Target, an HTH arsR-type domain-containing protein from Chloroflexota: MKRKTIDTVEFAKALADETRQKIMAICCCRELSVNEIVEALDVTQPTVSHHLAILKRAGLVHTERRGKQVLYTLNQESLVDGCCQVAVVFAPEVEVGIRLKE
Starting binder, a minibinder of 87 residues: PLKELRKELAELTLAQAELVVEFAKEDFPEEYQLKFFKNLEKVMSLVYKALKKFNDEEALEEIIEELRKTIKEIEKDLEEEKKKLKQ

Structure prediction before any mutation:
Amino acid sequence: MKRKTIDTVEFAKALADETRQKIMAICCCRELSVNEIVEALDVTQPTVSHHLAILKRAGLVHTERRGKQVLYTLNQESLVDGCCQVAVVFAPEVEVGIRLKE
Amino acid sequence: PLKELRKELAELTLAQAELVVEFAKEDFPEEYQLKFFKNLEKVMSLVYKALKKFNDEEALEEIIEELRKTIKEIEKDLEEEKKKLKQ
């Protein structure tokens, strides 16, 4: 399975935390290890790991193994797709063509 | 009626998704990145409230008004930040 379908409620819940918002922000255009996220946010490693697990379960971060480290980056496609899926819940007839193209 | 309100909610949510796409195109300063994701949470909190009020016409009208205001502010801020990067 290359892509997970995100549940609309789980998507909204994953965004509804200040620490997860900060993690998404710093991982938006960069690949970061857990230790780098800890340093950037000045939050404990267990807390960061907990929130990364939530984001990963919701499909909002990618993981990539680089040597012995796991690097995290924001899944921008999943973030856009999540918004689009919520839009369809409100109005199933609405056209959804928003993609990270280019 | 509720159908039109729900359509507008969908369009506002898609407008926010487009702002995410535009945000993702640039490597903005960290201070702005944090502001963007804080504002995104504000939008999604309103959207989530609308999901809970799916059949409440008056509640949806109030949420739509706040969403319009919030998304317009995000769009304005993003455009200003993009101009700063194009120096």

ArsR-type domains are best known from small bacterial repressors that bind DNA. The surface addressed here is mostly greasy. Target helix residues such as F11, L15, M24, A25, L79, V80, C83, A87 and F90 line it, and a loop running from A91 to L100 closes one edge with V94, V96 and I98. Charge sits around the rim: K13, D17, E18, E93, E95 and R99.

The binder meets this surface with its first two helices. From helix 1, L14 reaches C84, A87, V94, V96 and I98, while V20 covers L79 and V80. From helix 2, F37 enters a pocket formed by Q21, M24, A25, L74 and L79, and L51 lies against V89 and F90. Helix 3 makes no listed contact with the target. Nothing here has been tested at the bench: the structures are computed, and so is every effect on binding. Each variant below is compared with the parent, the best design so far.

The first variant is L14→E + A24→P, both in binder helix 1. It ranks worse than the parent, which stays in place. In the parent, L14 fills a greasy patch made by target C84, A87, V94, V96 and I98; E14 keeps only a slight touch on A87. A24 trades its contact with target Q76 for a faint one with C28. A charged side chain probably pays a price for sitting among so many nonpolar neighbors, but the two swaps come together, so their shares can't be separated.

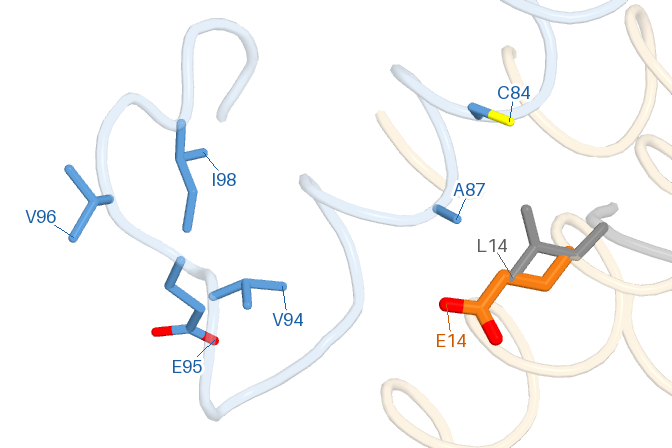
Close-up of L14→E, with the old side chain in gray, the new one in orange and target residues C84, A87, V94, E95, V96 and I98 in blue. Only one of the repeated predictions is pictured each time, with dashes for its possible hydrogen bonds; some don't hold up in repeat predictions, and the text doesn't count them.

Next comes K7→E + E18→P, again in helix 1. This variant also ranks worse, and the parent is kept. E7 actually gains contact, resting on target A91 and V94 where K7 only grazed A91. P18, however, loses the contact that E18 makes with target I98, and L14 lets go of I98 too. Proline fits poorly inside a helix, which may contribute, though the pair leaves the cause open.

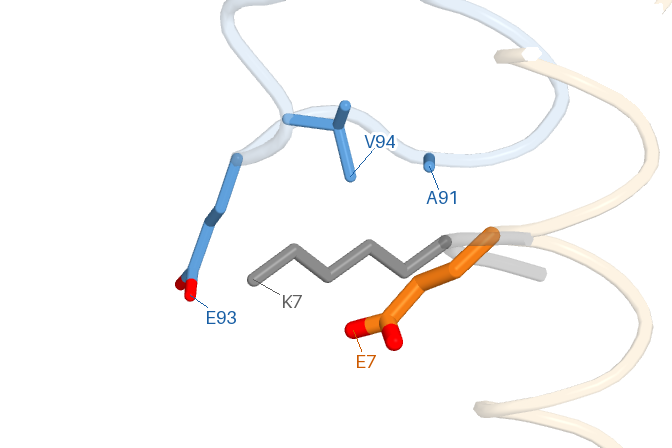
Close-up of K7→E, with target residues A91, E93 and V94.

The next variant, F37→L + L51→Y, changes two large contact residues of helix 2. It is predicted to destabilize the complex strongly, so the parent remains. F37 occupies the pocket of target Q21, M24, A25, L74 and L79, and L51 covers V89 and F90. With both replaced, the model no longer places the binder with confidence, so the new contacts can't be read. Leucine is smaller than phenylalanine and lacks its ring, while tyrosine brings a hydroxyl to a greasy spot; either could matter, and this variant doesn't say which.

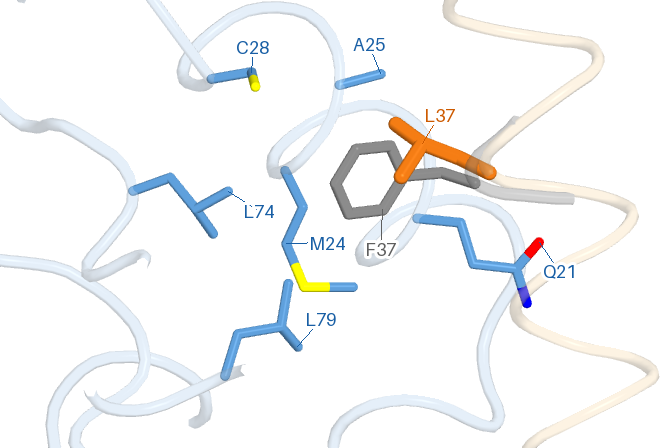
Close-up of F37→L, the variant laid onto the earlier design's pose, with target residues Q21, M24, A25, C28, L74 and L79.

K25→R sits near the end of helix 1. The variant ranks about level with the parent, which is not replaced. K25 only grazes target E102, and R25 has no steady contact at all. The swap keeps the positive charge at a place that does little in the interface, which fits the flat result.

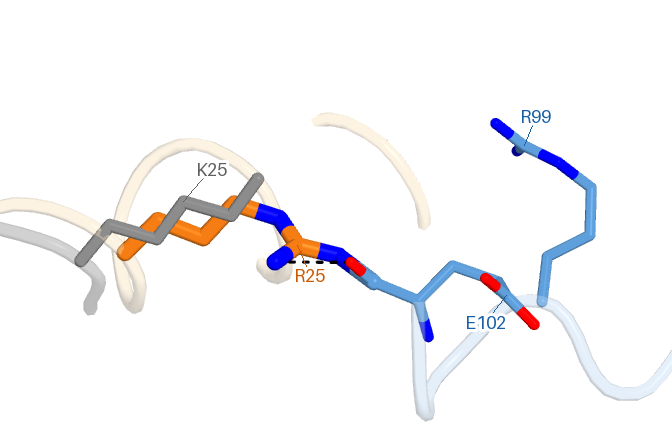
Close-up of K25→R, with target residues R99 and E102.

A10→L + F37→I pairs a small helix 1 residue with the pocket residue of helix 2. The variant ranks far worse, and the parent holds. A10 rests on target A87 and V94, a close approach that leaves little spare room. Leucine is much bulkier there, and isoleucine gives up the aromatic ring at 37. The predicted placement becomes unreliable, so neither swap can be singled out.

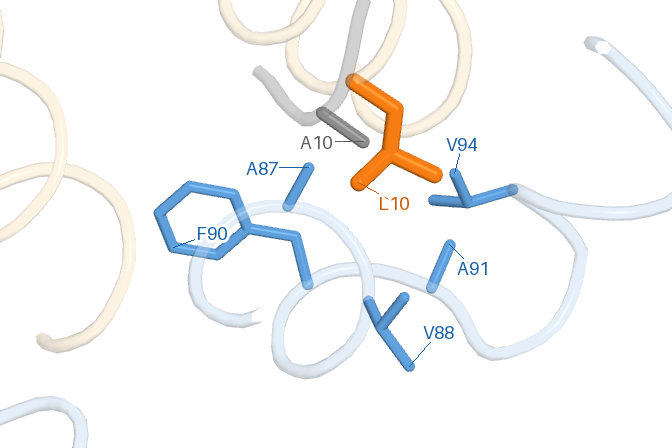
Close-up of A10→L, with target residues A87, V88, F90, A91 and V94.

A17→W puts the largest side chain into helix 1, where A17 lightly touches target V80, C83 and I98. The variant is predicted to bind worse, so the parent carries on. W17 does gain firm contact with V80 and C83. Its neighbors pay for it: T13 loses C83, V20 loses V80 and F23 loses C28. The likely lesson is that bulk added at a tight spot can displace contacts that were already working.

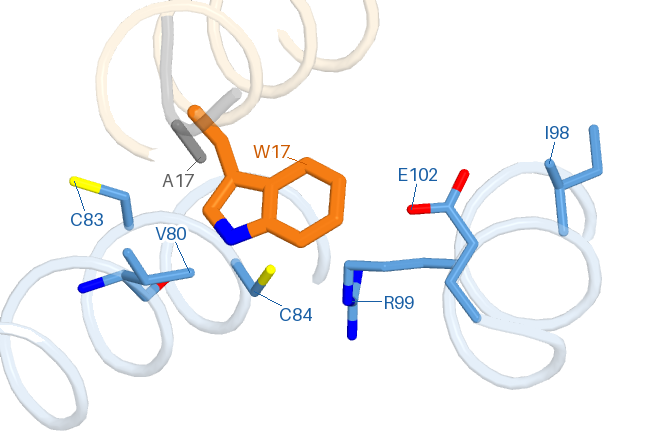
Close-up of A17→W, with target residues V80, C83, C84, I98, R99 and E102.

L51→A tests a helix 2 position by itself. The outcome is a large drop in rank, and the parent is retained. L51 covers target V89 and F90; alanine keeps the nonpolar character but removes most of the side chain. No trustworthy placement of the binder remains in the model. Since this is the only swap, the loss points to the size of L51 as important to the predicted complex.

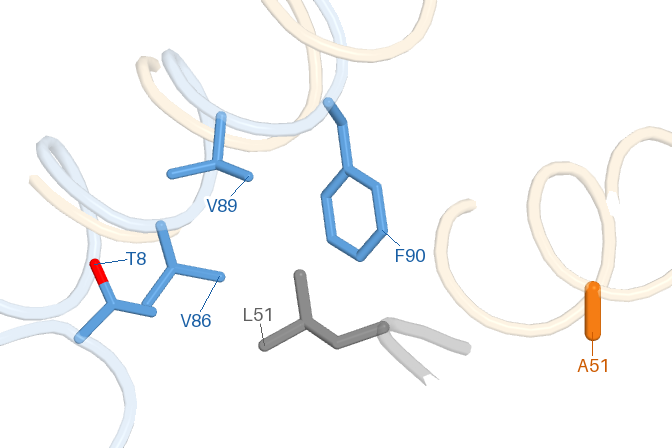
Close-up of L51→A, the variant laid onto the earlier design's pose, with target residues T8, V86, V89 and F90.

V47→E places a charge in the middle of helix 2. The variant ranks worse than the parent, which is kept. V47 lies against target V86 and F90, whereas E47 scarcely meets F90. The whole binder also moves: V20 and V21 both leave V80, while A17 picks it up. An acid next to a valine and a phenylalanine finds no partner for its charge, a plausible reason for the shift.

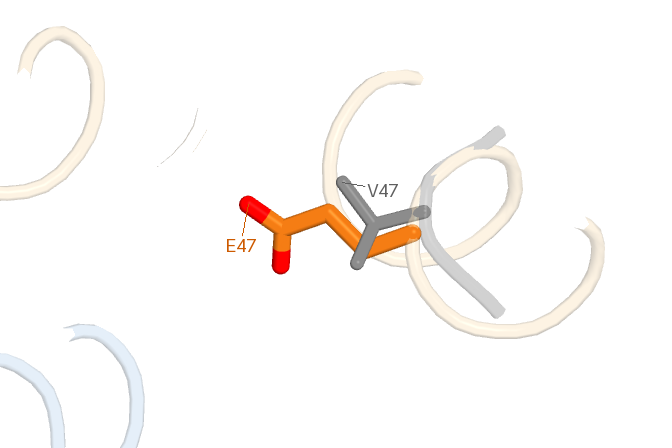
Close-up of V47→E, the old binder laid onto the new pose, with no target residue close enough to be drawn.

E18→D shortens an acidic side chain in helix 1. Its rank is about the same as the parent's, so nothing is carried forward. E18 rests on target I98; D18 turns to R99 instead and forms a salt bridge with it. L14 follows, exchanging I98 for R99. The new charge pair may simply offset the greasy contact that is lost, leaving no net gain in the prediction.

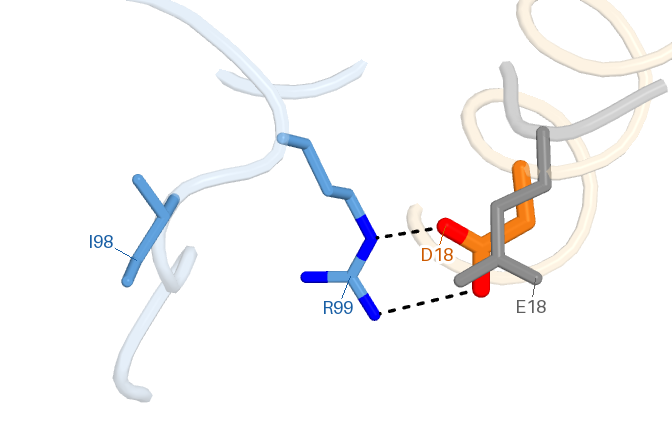
Close-up of E18→D, with target residues I98 and R99.

V47→I returns to the middle of helix 2 with a slightly larger nonpolar side chain. This variant ranks better and becomes the new parent. I47 stays on target F90 but no longer reaches V86. Nearby, F37 adds C28, E41 adds D17 and M44 adds A12, while A24 loses Q76, L34 loses K22 and F37 loses L79. The contact list is therefore mixed; the extra nonpolar bulk against F90 is a reasonable but unproven explanation.

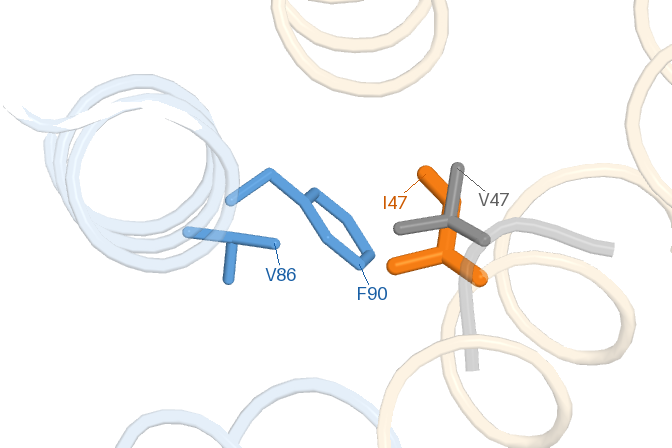
Close-up of V47→I, with target residues V86 and F90.

A10→V + K38→S works from the new parent. It is predicted to destabilize the complex strongly, and the parent stands. A10 rests on target A87, and the backbone of K38 hydrogen bonds to target Q21. After the swaps, the binder has no dependable placement. Valine adds less bulk than leucine would, yet may still be too much against A87; K38→S changes at the same time, so the blame can't be assigned.

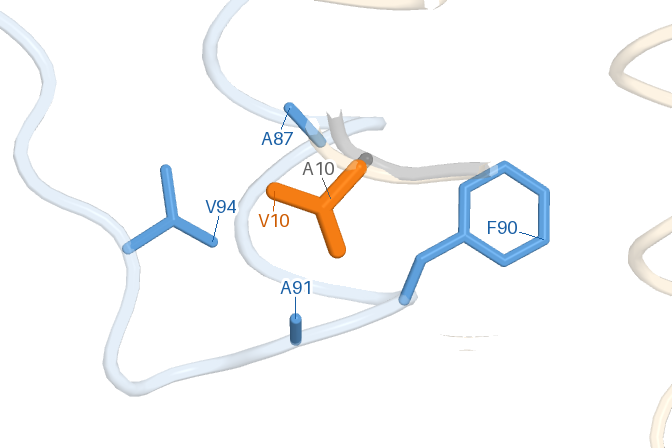
Close-up of A10→V, the variant laid onto the earlier design's pose, with target residues A87, F90, A91 and V94.

A50→I enlarges another small residue, late in helix 2. The variant ranks far worse, leaving the parent unchanged. Both A50 and I50 lie against target F90, so the direct contact survives. What changes is the surroundings: R6 leaves F90, A10 gives up A87 for F90, and T13 gives up C83 for F90. The added bulk probably forces this rearrangement, since it is the only thing altered.

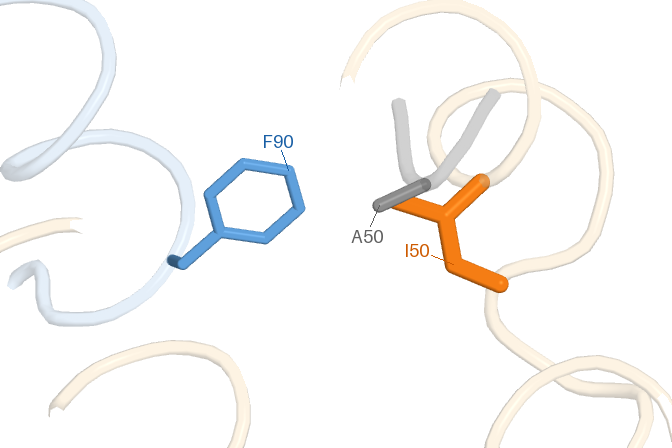
Close-up of A50→I, with target residue F90.

V20→I + T70→I combines a contact residue of helix 1 with a helix 3 residue that doesn't meet the target. The pair is predicted to stabilize the complex, and it becomes the parent. I20 keeps the same target neighbors as V20, L79 and V80. I70, like T70, has no steady contact. A larger nonpolar side chain suits the L79 and V80 patch, but the contacts don't explain the gain, and the two swaps are never tried apart.

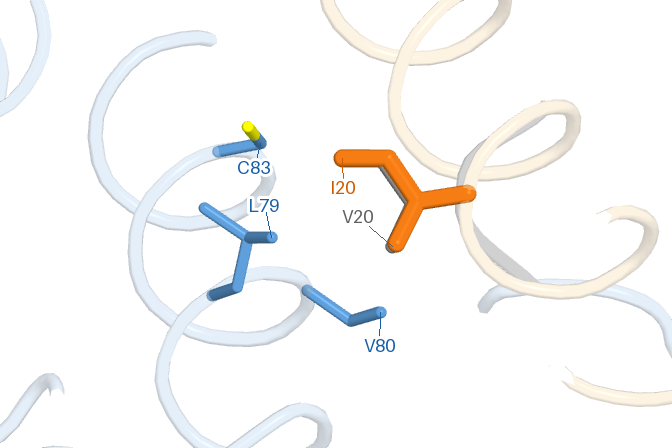
Close-up of V20→I, with target residues L79, V80 and C83.

M44→I alters helix 2 where it meets the first part of the target site. This variant falls far below the parent, which is retained. M44 touches target F11, A12 and L15; I44 keeps L15, picks up Q21 and loses the other two. The binder shifts as well, and T13, E18 and V21 each lose a contact, with A87, I98 and V80 respectively. Isoleucine is nonpolar too, so the long, flexible shape of methionine appears to be what this spot favors.

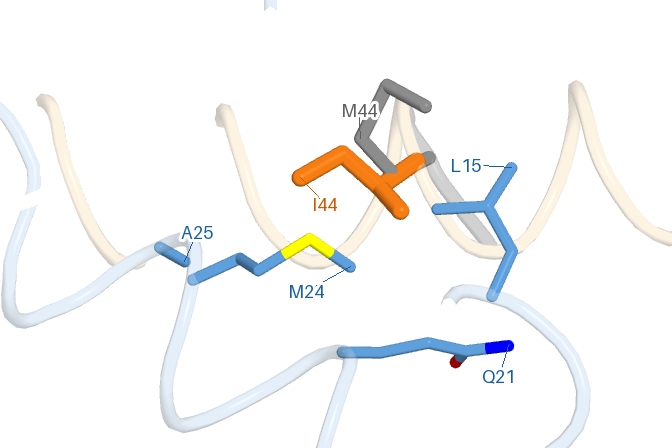
Close-up of M44→I, the old binder laid onto the new pose, with target residues L15, Q21, M24 and A25.

E41→Q removes a negative charge from helix 2. The variant ranks about equal to the parent, and the parent is kept. E41 lies near target A16, D17 and Q21. Q41 stays by A16 and Q21, loses D17, and its side chain hydrogen bonds to the backbone of A16. Removing an acid from beside D17 might be expected to help, but the prediction shows no clear benefit.

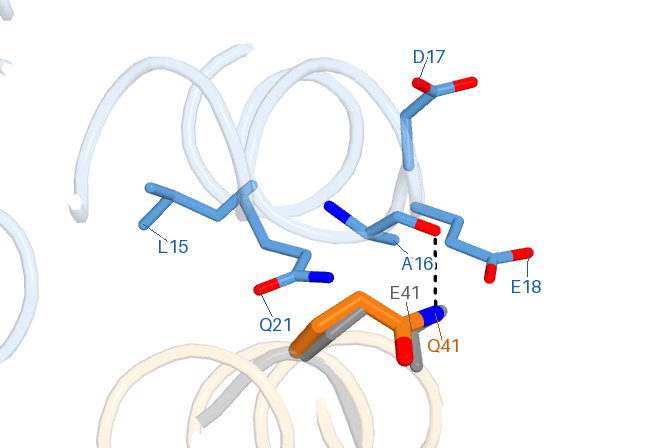
Close-up of E41→Q, with target residues L15, A16, D17, E18 and Q21.

L40→Q makes a nonpolar helix 2 residue polar. It ranks better than the parent and takes its place. L40 touches target Q21 and L79; Q40 gives up L79 but hydrogen bonds to Q21 while staying packed against it. Two amide side chains can satisfy each other in a way leucine can't, which probably outweighs the lost greasy contact. One less welcome change is that binder E41 now sits close to target E18, which has the same charge.

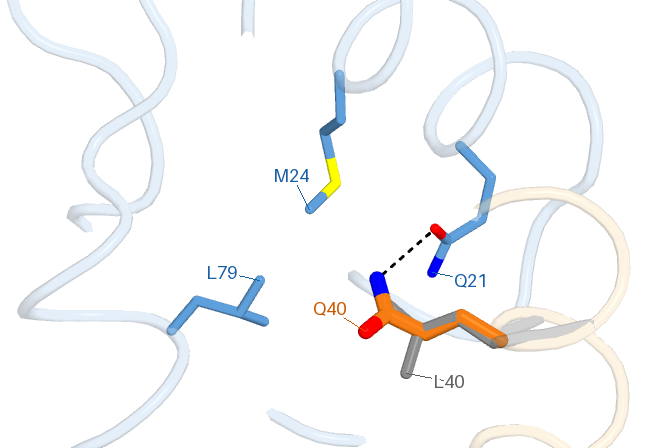
Close-up of L40→Q, with target residues Q21, M24 and L79.

F54→L lies in the loop after helix 2. Its predicted rank barely differs from the parent's, so the parent remains. F54 meets target V89 and F90; L54 keeps F90 only. L51 gains V89 while R6 loses F90. Leucine is still greasy enough for this patch, and its neighbor's new contact may cover part of the loss.

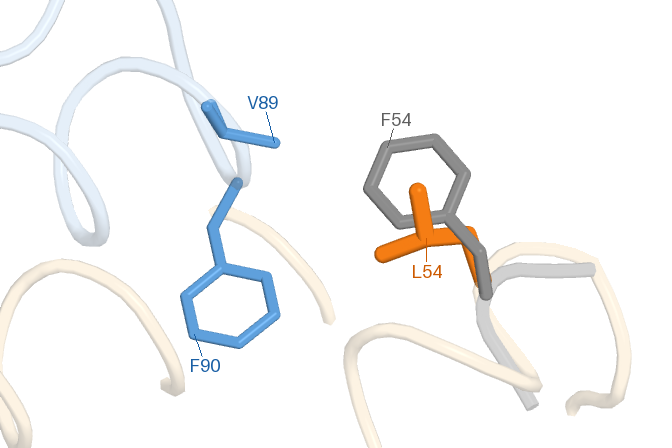
Close-up of F54→L, with target residues V89 and F90.

E22→I replaces a charged helix 1 residue with a nonpolar one. The variant and the parent rank about the same, and the swap is not adopted. Neither E22 nor I22 has a steady contact with the target, which agrees with the small effect.

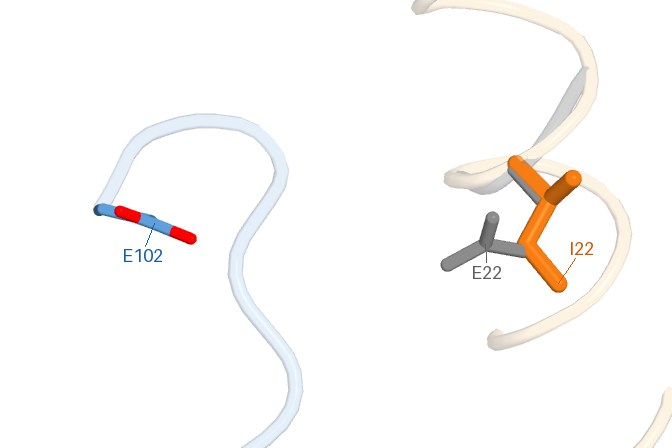
Close-up of E22→I, with target residue E102.

The overall best is therefore the design carrying V47→I, V20→I + T70→I, and L40→Q. It ranks far better than the starting binder, and its interface is predicted with confidence: PLKELRKELAELTLAQAELIVEFAKEDFPEEYQLKFFKNQEKVMSLIYKALKKFNDEEALEEIIEELRKIIKEIEKDLEEEKKKLKQ

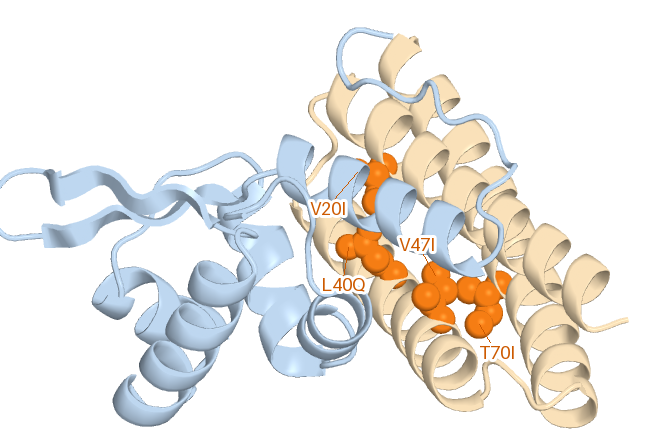
The whole final complex, target in pale blue and binder in pale orange, with the side chains that differ from the start shown as orange spheres.

What does this target want from a binder? The predictions favor a two-helix face that is mainly nonpolar, with a few well-placed polar groups. On helix 2, position 51 needs a sizeable greasy side chain to cover V86, V89 and F90 along with V9; alanine there is costly by itself. Position 44 favors methionine over isoleucine beside F11, A12 and L15. Position 47 favors isoleucine over valine against F90, and glutamate is a poor choice.

Phenylalanine at 37 looks well suited to the pocket of Q21, M24, A25, C28 and L74, though its replacements were only tried alongside other swaps. The same caution applies to keeping leucine at 14, near V94, V96 and I98, and to isoleucine at 20, beside L79 and V80.

Polarity pays where the target offers a partner: glutamine at 40 beside Q21 is the clearest case. A new polar contact isn't always a gain, though, as E18→D and E41→Q show.

Some places favor small residues. Bulk at 17 or 50 is predicted to weaken the complex, and alanine at 10 is best kept until larger residues are tested there alone. Also best avoided are charges buried against the greasy patch and, more tentatively, proline within helix 1. Positions 22 and 25 matter little in the predictions, and the loop residue at 54 tolerates either phenylalanine or leucine.